# A minibinder against a Fusarium oxysporum oxidoreductase domain

The binder covers a largely hydrophobic surface of helices and neighbouring loops on an NADP-dependent oxidoreductase domain-containing protein from Fusarium oxysporum.

Target sequence: MGLTRPTYRAIPIQGEIFAFLDHAYEAGVTFWDSADYYNDCEEIIGKWFRRTGKRGDIFLATKFGYVKNSQTFELNTSYVYVKKACAESLRLLDIESIDLSYLHTPNPETPIEETMRALKELQDEGKIKCIGLSAVTSTTLRRAAKIAPVAAIQIGYSAFGLY

Starting binder, 81 residues: SEAERIQREIEELVRYVNKDPDRVERRIHELADREPKLAINILVGAFMQIVFGPLLVPQPRLERLVRVLLPTLPRLVAAQQ

Initially, binder helices 3 and 4 lie along the target helix bearing Ile17, Phe20 and His23, while helix 1 meets the target's Tyr157. None of these binders has been made or assayed, so all structures and outcomes are computed. Each mutant is compared with the reference, the best design up to that point.

## 1. Gly45→Val, Gln49→Leu and Leu73→Met

With Gly45→Val, Gln49→Leu and Leu73→Met, predicted binding deteriorates sharply. In the reference, Gly45 and Gln49 have no stable target contacts, while Leu73 rests on the target's Phe20 and His23. The mutant cannot be placed reliably on the target, and no single change can be blamed.

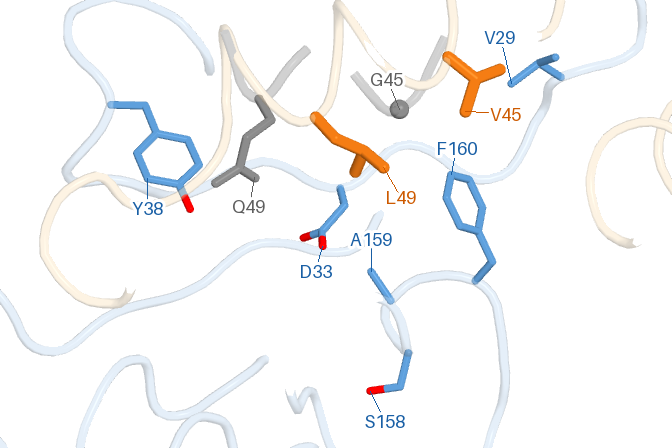
Gln49→Leu and Gly45→Val near target Asp33, Tyr38 and Phe160, with old side chains gray, new ones orange and target residues blue. These views use one predicted model apiece and draw its polar contacts as dashes; the text follows the consensus of the predictions, so the two can differ.

## 2. Ala3→Arg and Pro74→Ala

The mutant carrying Ala3→Arg and Pro74→Ala is a stronger predicted binder and becomes the reference. Arg3 reaches the target's Tyr163, where alanine had no steady contact. Ala74 only grazes the target's His23, against which proline sat, but binder Val77 now meets that histidine. Added reach or a more regular helix 4 could each contribute.

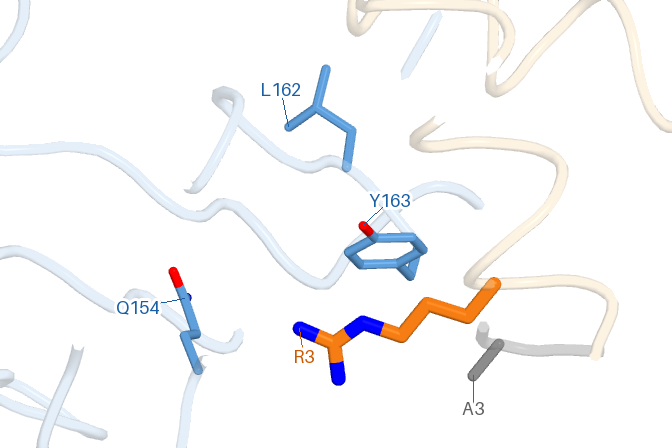
Ala3→Arg with target Gln154, Leu162 and Tyr163.

## 3. Val51→Lys and Gly53→Asn

The predicted outcome of Val51→Lys and Gly53→Asn is a large loss of binding. Val51 lies against the target's Ala10 and Gly53 brushes its Asn39, whereas the mutant finds no dependable binding position. Burying a charge or restricting the loop's flexible glycine might be responsible.

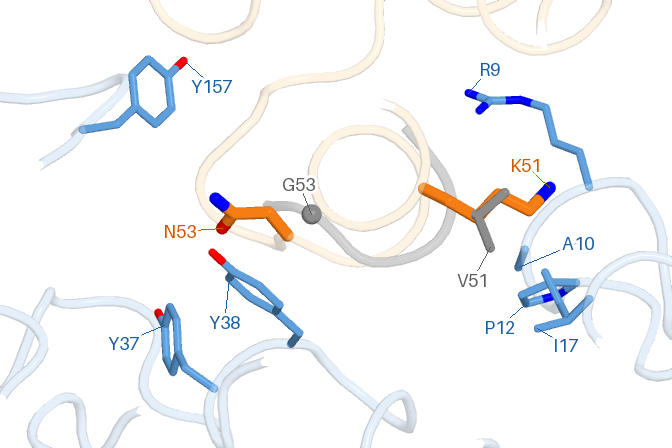
Val51→Lys and Gly53→Asn near target Arg9, Ala10, Ile17 and Tyr38.

## 4. Phe47→Asn and Leu73→Arg

Computed affinity after Phe47→Asn and Leu73→Arg stands far below that of the reference, and no convincing complex forms. Phe47 covers the target's Ile17 and Phe20, and Leu73 its Phe20 and His23. Polar replacements probably suit this greasy patch poorly, though their effects are not separated.

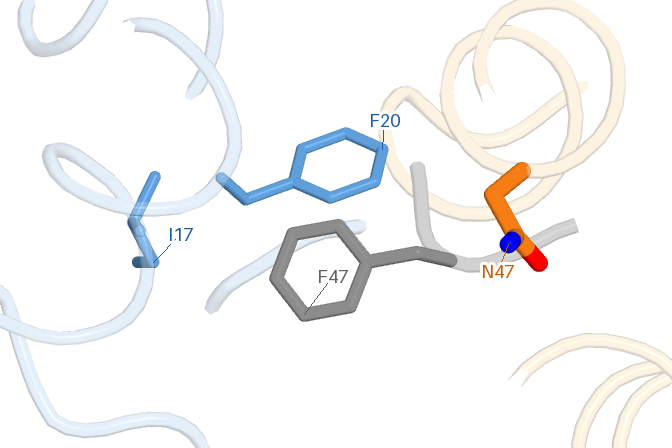
Phe47→Asn with target Ile17 and Phe20.

## 5. Leu43→Ile, Leu56→Arg and Leu69→Met

The Leu43→Ile, Leu56→Arg and Leu69→Met mutant is modelled as a stronger binder, and all three changes carry forward. As the binder repositions, Ile43 gains a contact with the target's Phe20, while Met69 loosens leucine's hold on that ring. Position 56 trades a faint contact with target Arg9 for one with Arg5. Repacking around Phe20 may help, but no change is tested alone.

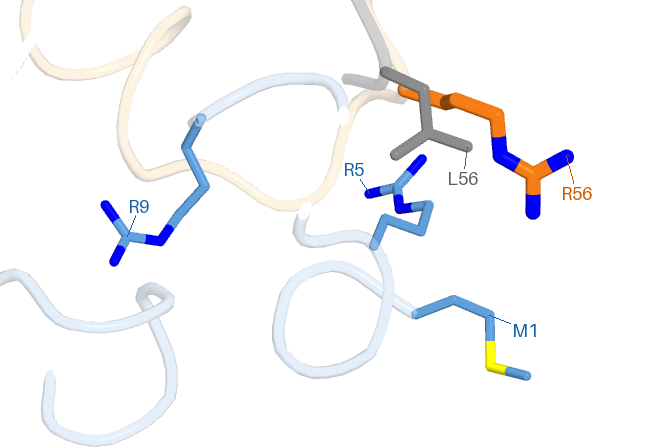
Leu56→Arg with target Met1, Arg5 and Arg9.

## 6. Leu65→Met

With Leu65→Met, predicted binding improves greatly, making this mutant the reference. Neither side chain makes a lasting target contact, so the effect appears indirect, perhaps through packing within the binder. The binder settles differently: the backbones of Ile50 and Val51 hydrogen-bond to the target's Arg9, and Phe52 reaches the target's Leu21. Some contacts go, including that of binder Arg3 with target Tyr163.

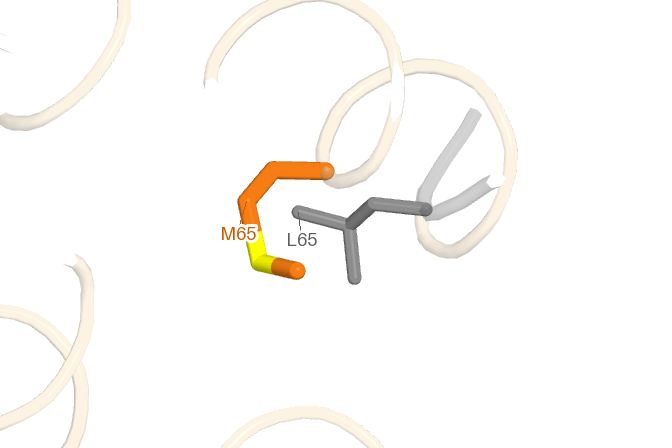
Leu65→Met, with no target residue close enough to be drawn.

## 7. Val51→Tyr and Pro58→Leu

The mutant with Val51→Tyr and Pro58→Leu is a much weaker predicted binder. Val51 sits on the target's Ile17 and bonds through its backbone to Arg9; tyrosine merely skims the target's Asn39. Leu58 loses proline's slight touch on target Tyr8. Binder Ile50 also lets go of Arg9, suggesting that a bulky ring or a looser loop displaces this segment.

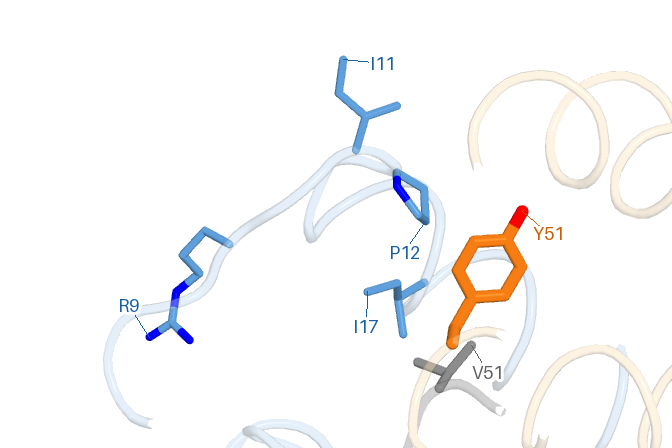
Val51→Tyr with target Arg9, Pro12 and Ile17.

## 8. Pro54→Val, Pro58→Ala and Leu62→Pro

The computed outcome of Pro54→Val, Pro58→Ala and Leu62→Pro is a steep loss of binding. Pro54 nestles among the target's Ala35, Tyr37 and His104, of which valine keeps only Tyr37. Ala58 leaves target Tyr8, and Pro62 gives up most of leucine's contact with target Arg9 and Ile13. Moving prolines plausibly reshapes both the loop and helix 4.

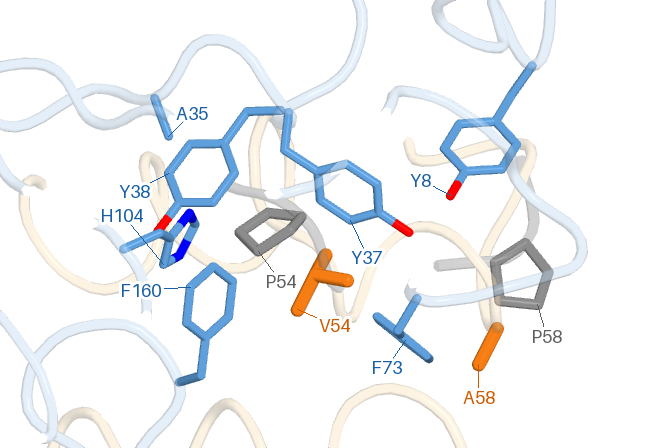
Pro54→Val and Pro58→Ala with target Tyr8, Ala35, Tyr37 and His104.

## 9. Ile50→Trp and Phe52→Met

Predicted affinity after Ile50→Trp and Phe52→Met falls well short of the reference. Phe52 fills a pocket of target Ile17, Leu21, Cys41, Ile44 and Ile45, and forms a backbone hydrogen bond with Ala35. Methionine retains only Cys41 and Ile44, while Trp50 loses the backbone bond to target Arg9. The pocket may need a broad ring, although tryptophan could also be at fault.

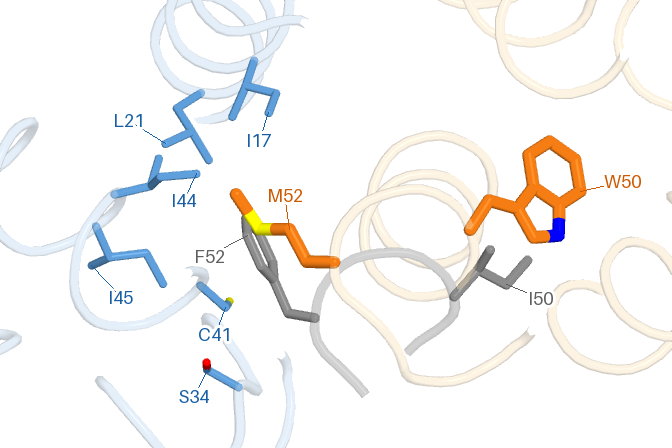
Phe52→Met and Ile50→Trp with target Ile17, Leu21, Cys41, Ile44 and Ile45.

## 10. Glu11→Arg

The Glu11→Arg mutant, modelled with the target, is probably a weaker binder. Glu11 lies against the target's Gly156 and Tyr157 and hydrogen-bonds to the backbone of Tyr157 and Ser158. Arginine hardly reaches Tyr157. A carboxylate can accept bonds from backbone amides and arginine cannot, which may explain the difference.

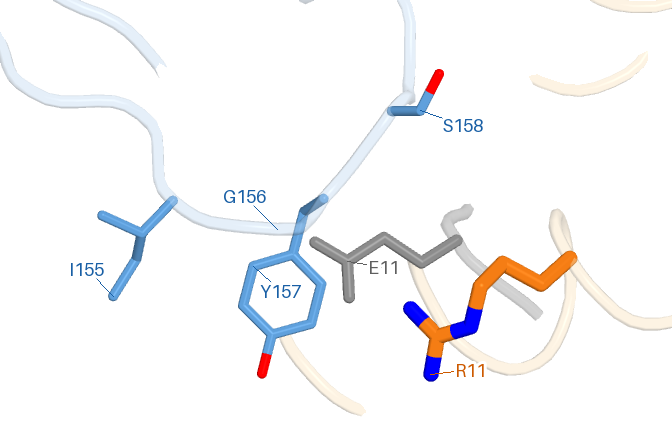
Glu11→Arg with target Gly156, Tyr157 and Ser158.

## 11. Ala74→Ser

With Ala74→Ser, predicted binding deteriorates. Both residues rest on the target's His23, so the local contact does not explain the result. The binder shifts, however, and Phe52 loses target Leu21 and Ile45. Serine's lower preference for helices may play a part.

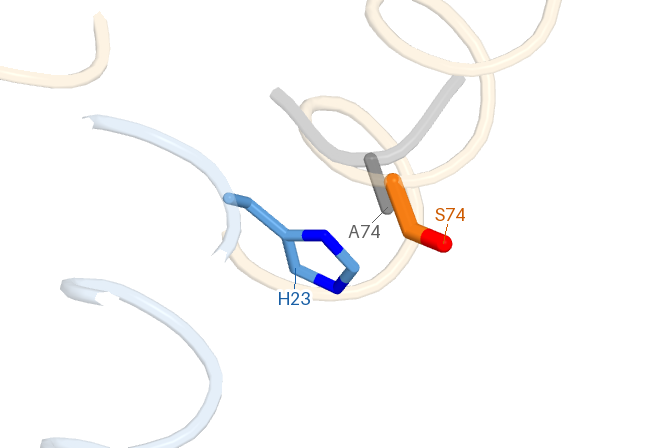
Ala74→Ser with target His23.

## 12. Phe52→Met and Pro54→Ile

The mutant combining Phe52→Met and Pro54→Ile is expected to bind more weakly. Met52 keeps only target Ile17 and Cys41 from the phenylalanine pocket. Ile54 stays on target Tyr37 but exchanges Ala35 and His104 for Tyr38 and Phe73. These new aromatic neighbours apparently cannot offset a poorly filled pocket and the loss of the bonds from Ile50 and Val51 to target Arg9.

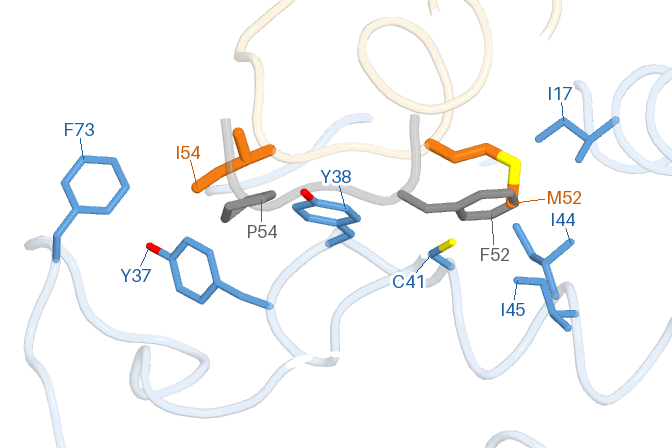
Phe52→Met and Pro54→Ile with target Ile17, Tyr37, Tyr38, Cys41 and Phe73.

## 13. Val57→Trp and Gln81→Lys

The predicted outcome of Val57→Trp and Gln81→Lys is a loss of binding. Val57 hydrogen-bonds through its backbone to the target's Tyr8, which tryptophan only brushes. Lys81 drops glutamine's marginal contact with target Glu26. The shifted binder also brings Arg56 near the target's Arg5, where like charges may repel.

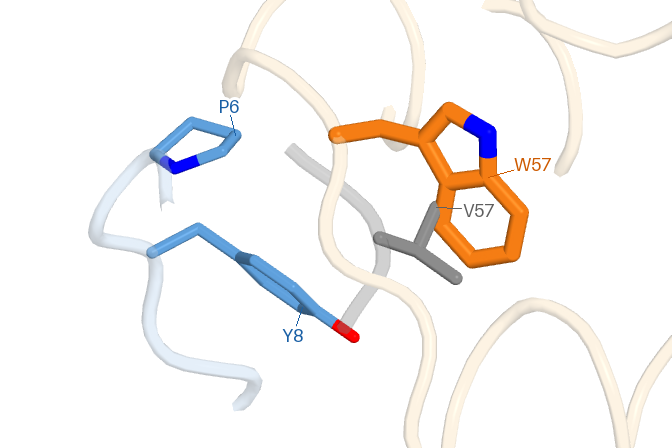
Val57→Trp with target Pro6 and Tyr8.

## 14. Ile40→Met and Ala74→His

Computed affinity after Ile40→Met and Ala74→His stands below that of the reference. Locally both look helpful: Met40 firms up isoleucine's faint contact with target Ala27, and His74 adds a hydrogen bond to target His23. Elsewhere, Met48 leaves the target's Trp32 and Phe52 leaves its Leu21 and Ile45. Gains at the rim seem not to repay lost hydrophobic packing.

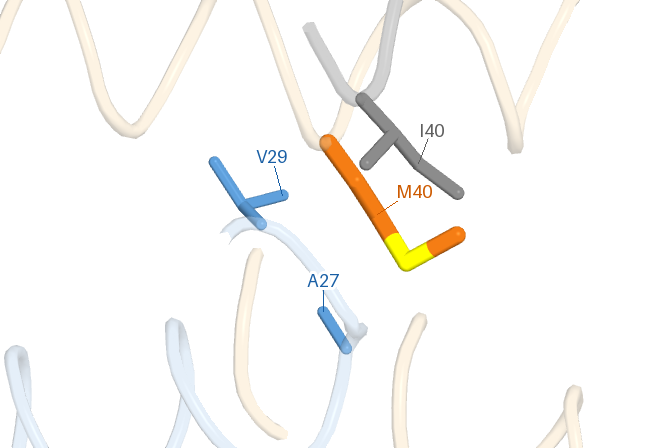
Ile40→Met with target Ala27 and Val29.

## 15. Ile50→Ala

The Ile50→Ala mutant is modelled as a far weaker binder. Ile50 engages the target's Arg9 through its backbone, yet alanine loses that bond, as does neighbouring Val51. Binder Ile43 and Phe47 also lose target Phe20 and Ile17, respectively. Since tryptophan lost the bond too, isoleucine's particular shape may hold the end of helix 3 in place.

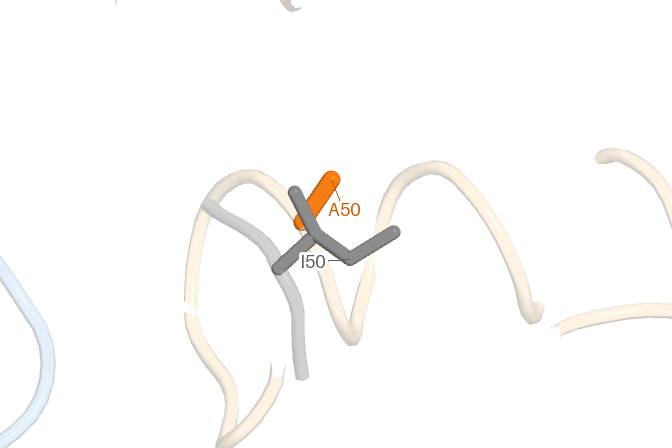
Ile50→Ala, with no target residue near enough to be shown.

## 16. Val77→Ile

With Val77→Ile, predicted binding deteriorates markedly. Both side chains lie against the target's His23, Glu26 and Ala27, so the contacts leave the loss unexplained. There may simply be no room for another carbon.

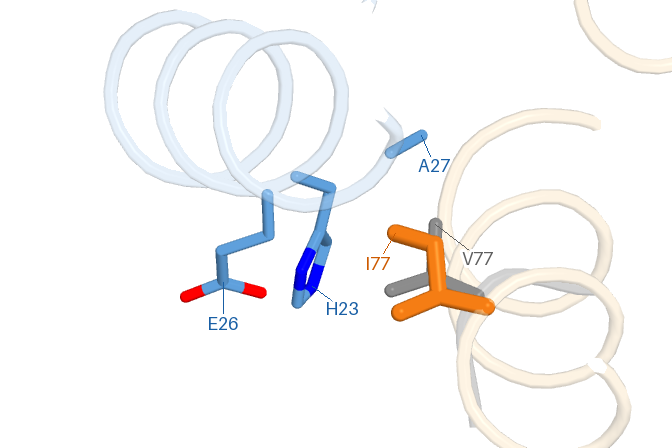
Val77→Ile with target His23, Glu26 and Ala27.

## 17. Pro54→Asn, Arg56→Glu and Gln80→His

The mutant with Pro54→Asn, Arg56→Glu and Gln80→His is a much weaker predicted binder. Asn54 keeps only target Tyr37 from proline's contacts. Glu56 moves to the target's Thr4, abandoning arginine's light contacts around Tyr8 and Tyr38, and His80 loses a slight touch on target Ala27. Ile50 and Val51 again release target Arg9, consistent with a rearranged loop.

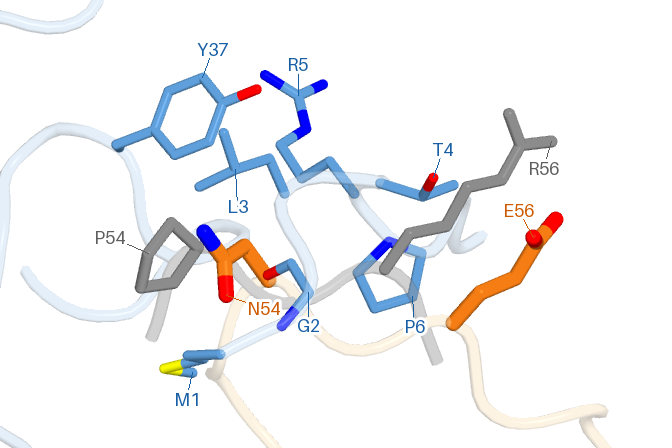
Pro54→Asn and Arg56→Glu with target Thr4, Arg5 and Tyr37.

## What the predictions favor

The best design is mutant 6, which carries Ala3→Arg, Leu43→Ile, Leu56→Arg, Leu65→Met, Leu69→Met and Pro74→Ala. It is predicted to bind far better than the start, with a confidently modelled interface.

Final binder: SERERIQREIEELVRYVNKDPDRVERRIHELADREPKLAINIIVGAFMQIVFGPLRVPQPRLERMVRVMLPTLARLVAAQQ

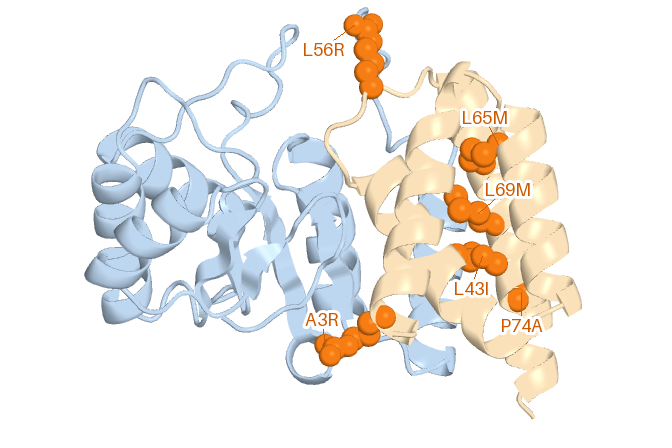
The final complex, with the target pale blue, the binder pale orange and side chains that differ from the start as orange spheres.

The predictions favor hydrophobic cover for the target's Ile17 and Phe20, supplied by binder Ile43, Val44, Phe47, Val51, Leu70 and Leu73. They favor an aromatic Phe52 in the adjoining pocket and Pro54 against target Tyr37 and His104, although replacements at 52 and 54 always came with other changes.

Polar recognition relies heavily on backbone atoms. Binder residues 50, 51 and 55 bond to target Arg9, and residue 57 to Tyr8, an arrangement that appears to depend on Ile50 and, indirectly, Met65. Binder Gln49 bonds to the backbone of target Asp33, and an acidic Glu11 probably suits the backbone at Tyr157 and Ser158.

Beside the target's His23, the models prefer compact, nonpolar Ala74 and Val77. They argue against polar residues on the hydrophobic patch, extra bulk at binder positions 51, 57 and 77, removing the loop prolines, and new rim contacts that come at the expense of the Phe52 pocket.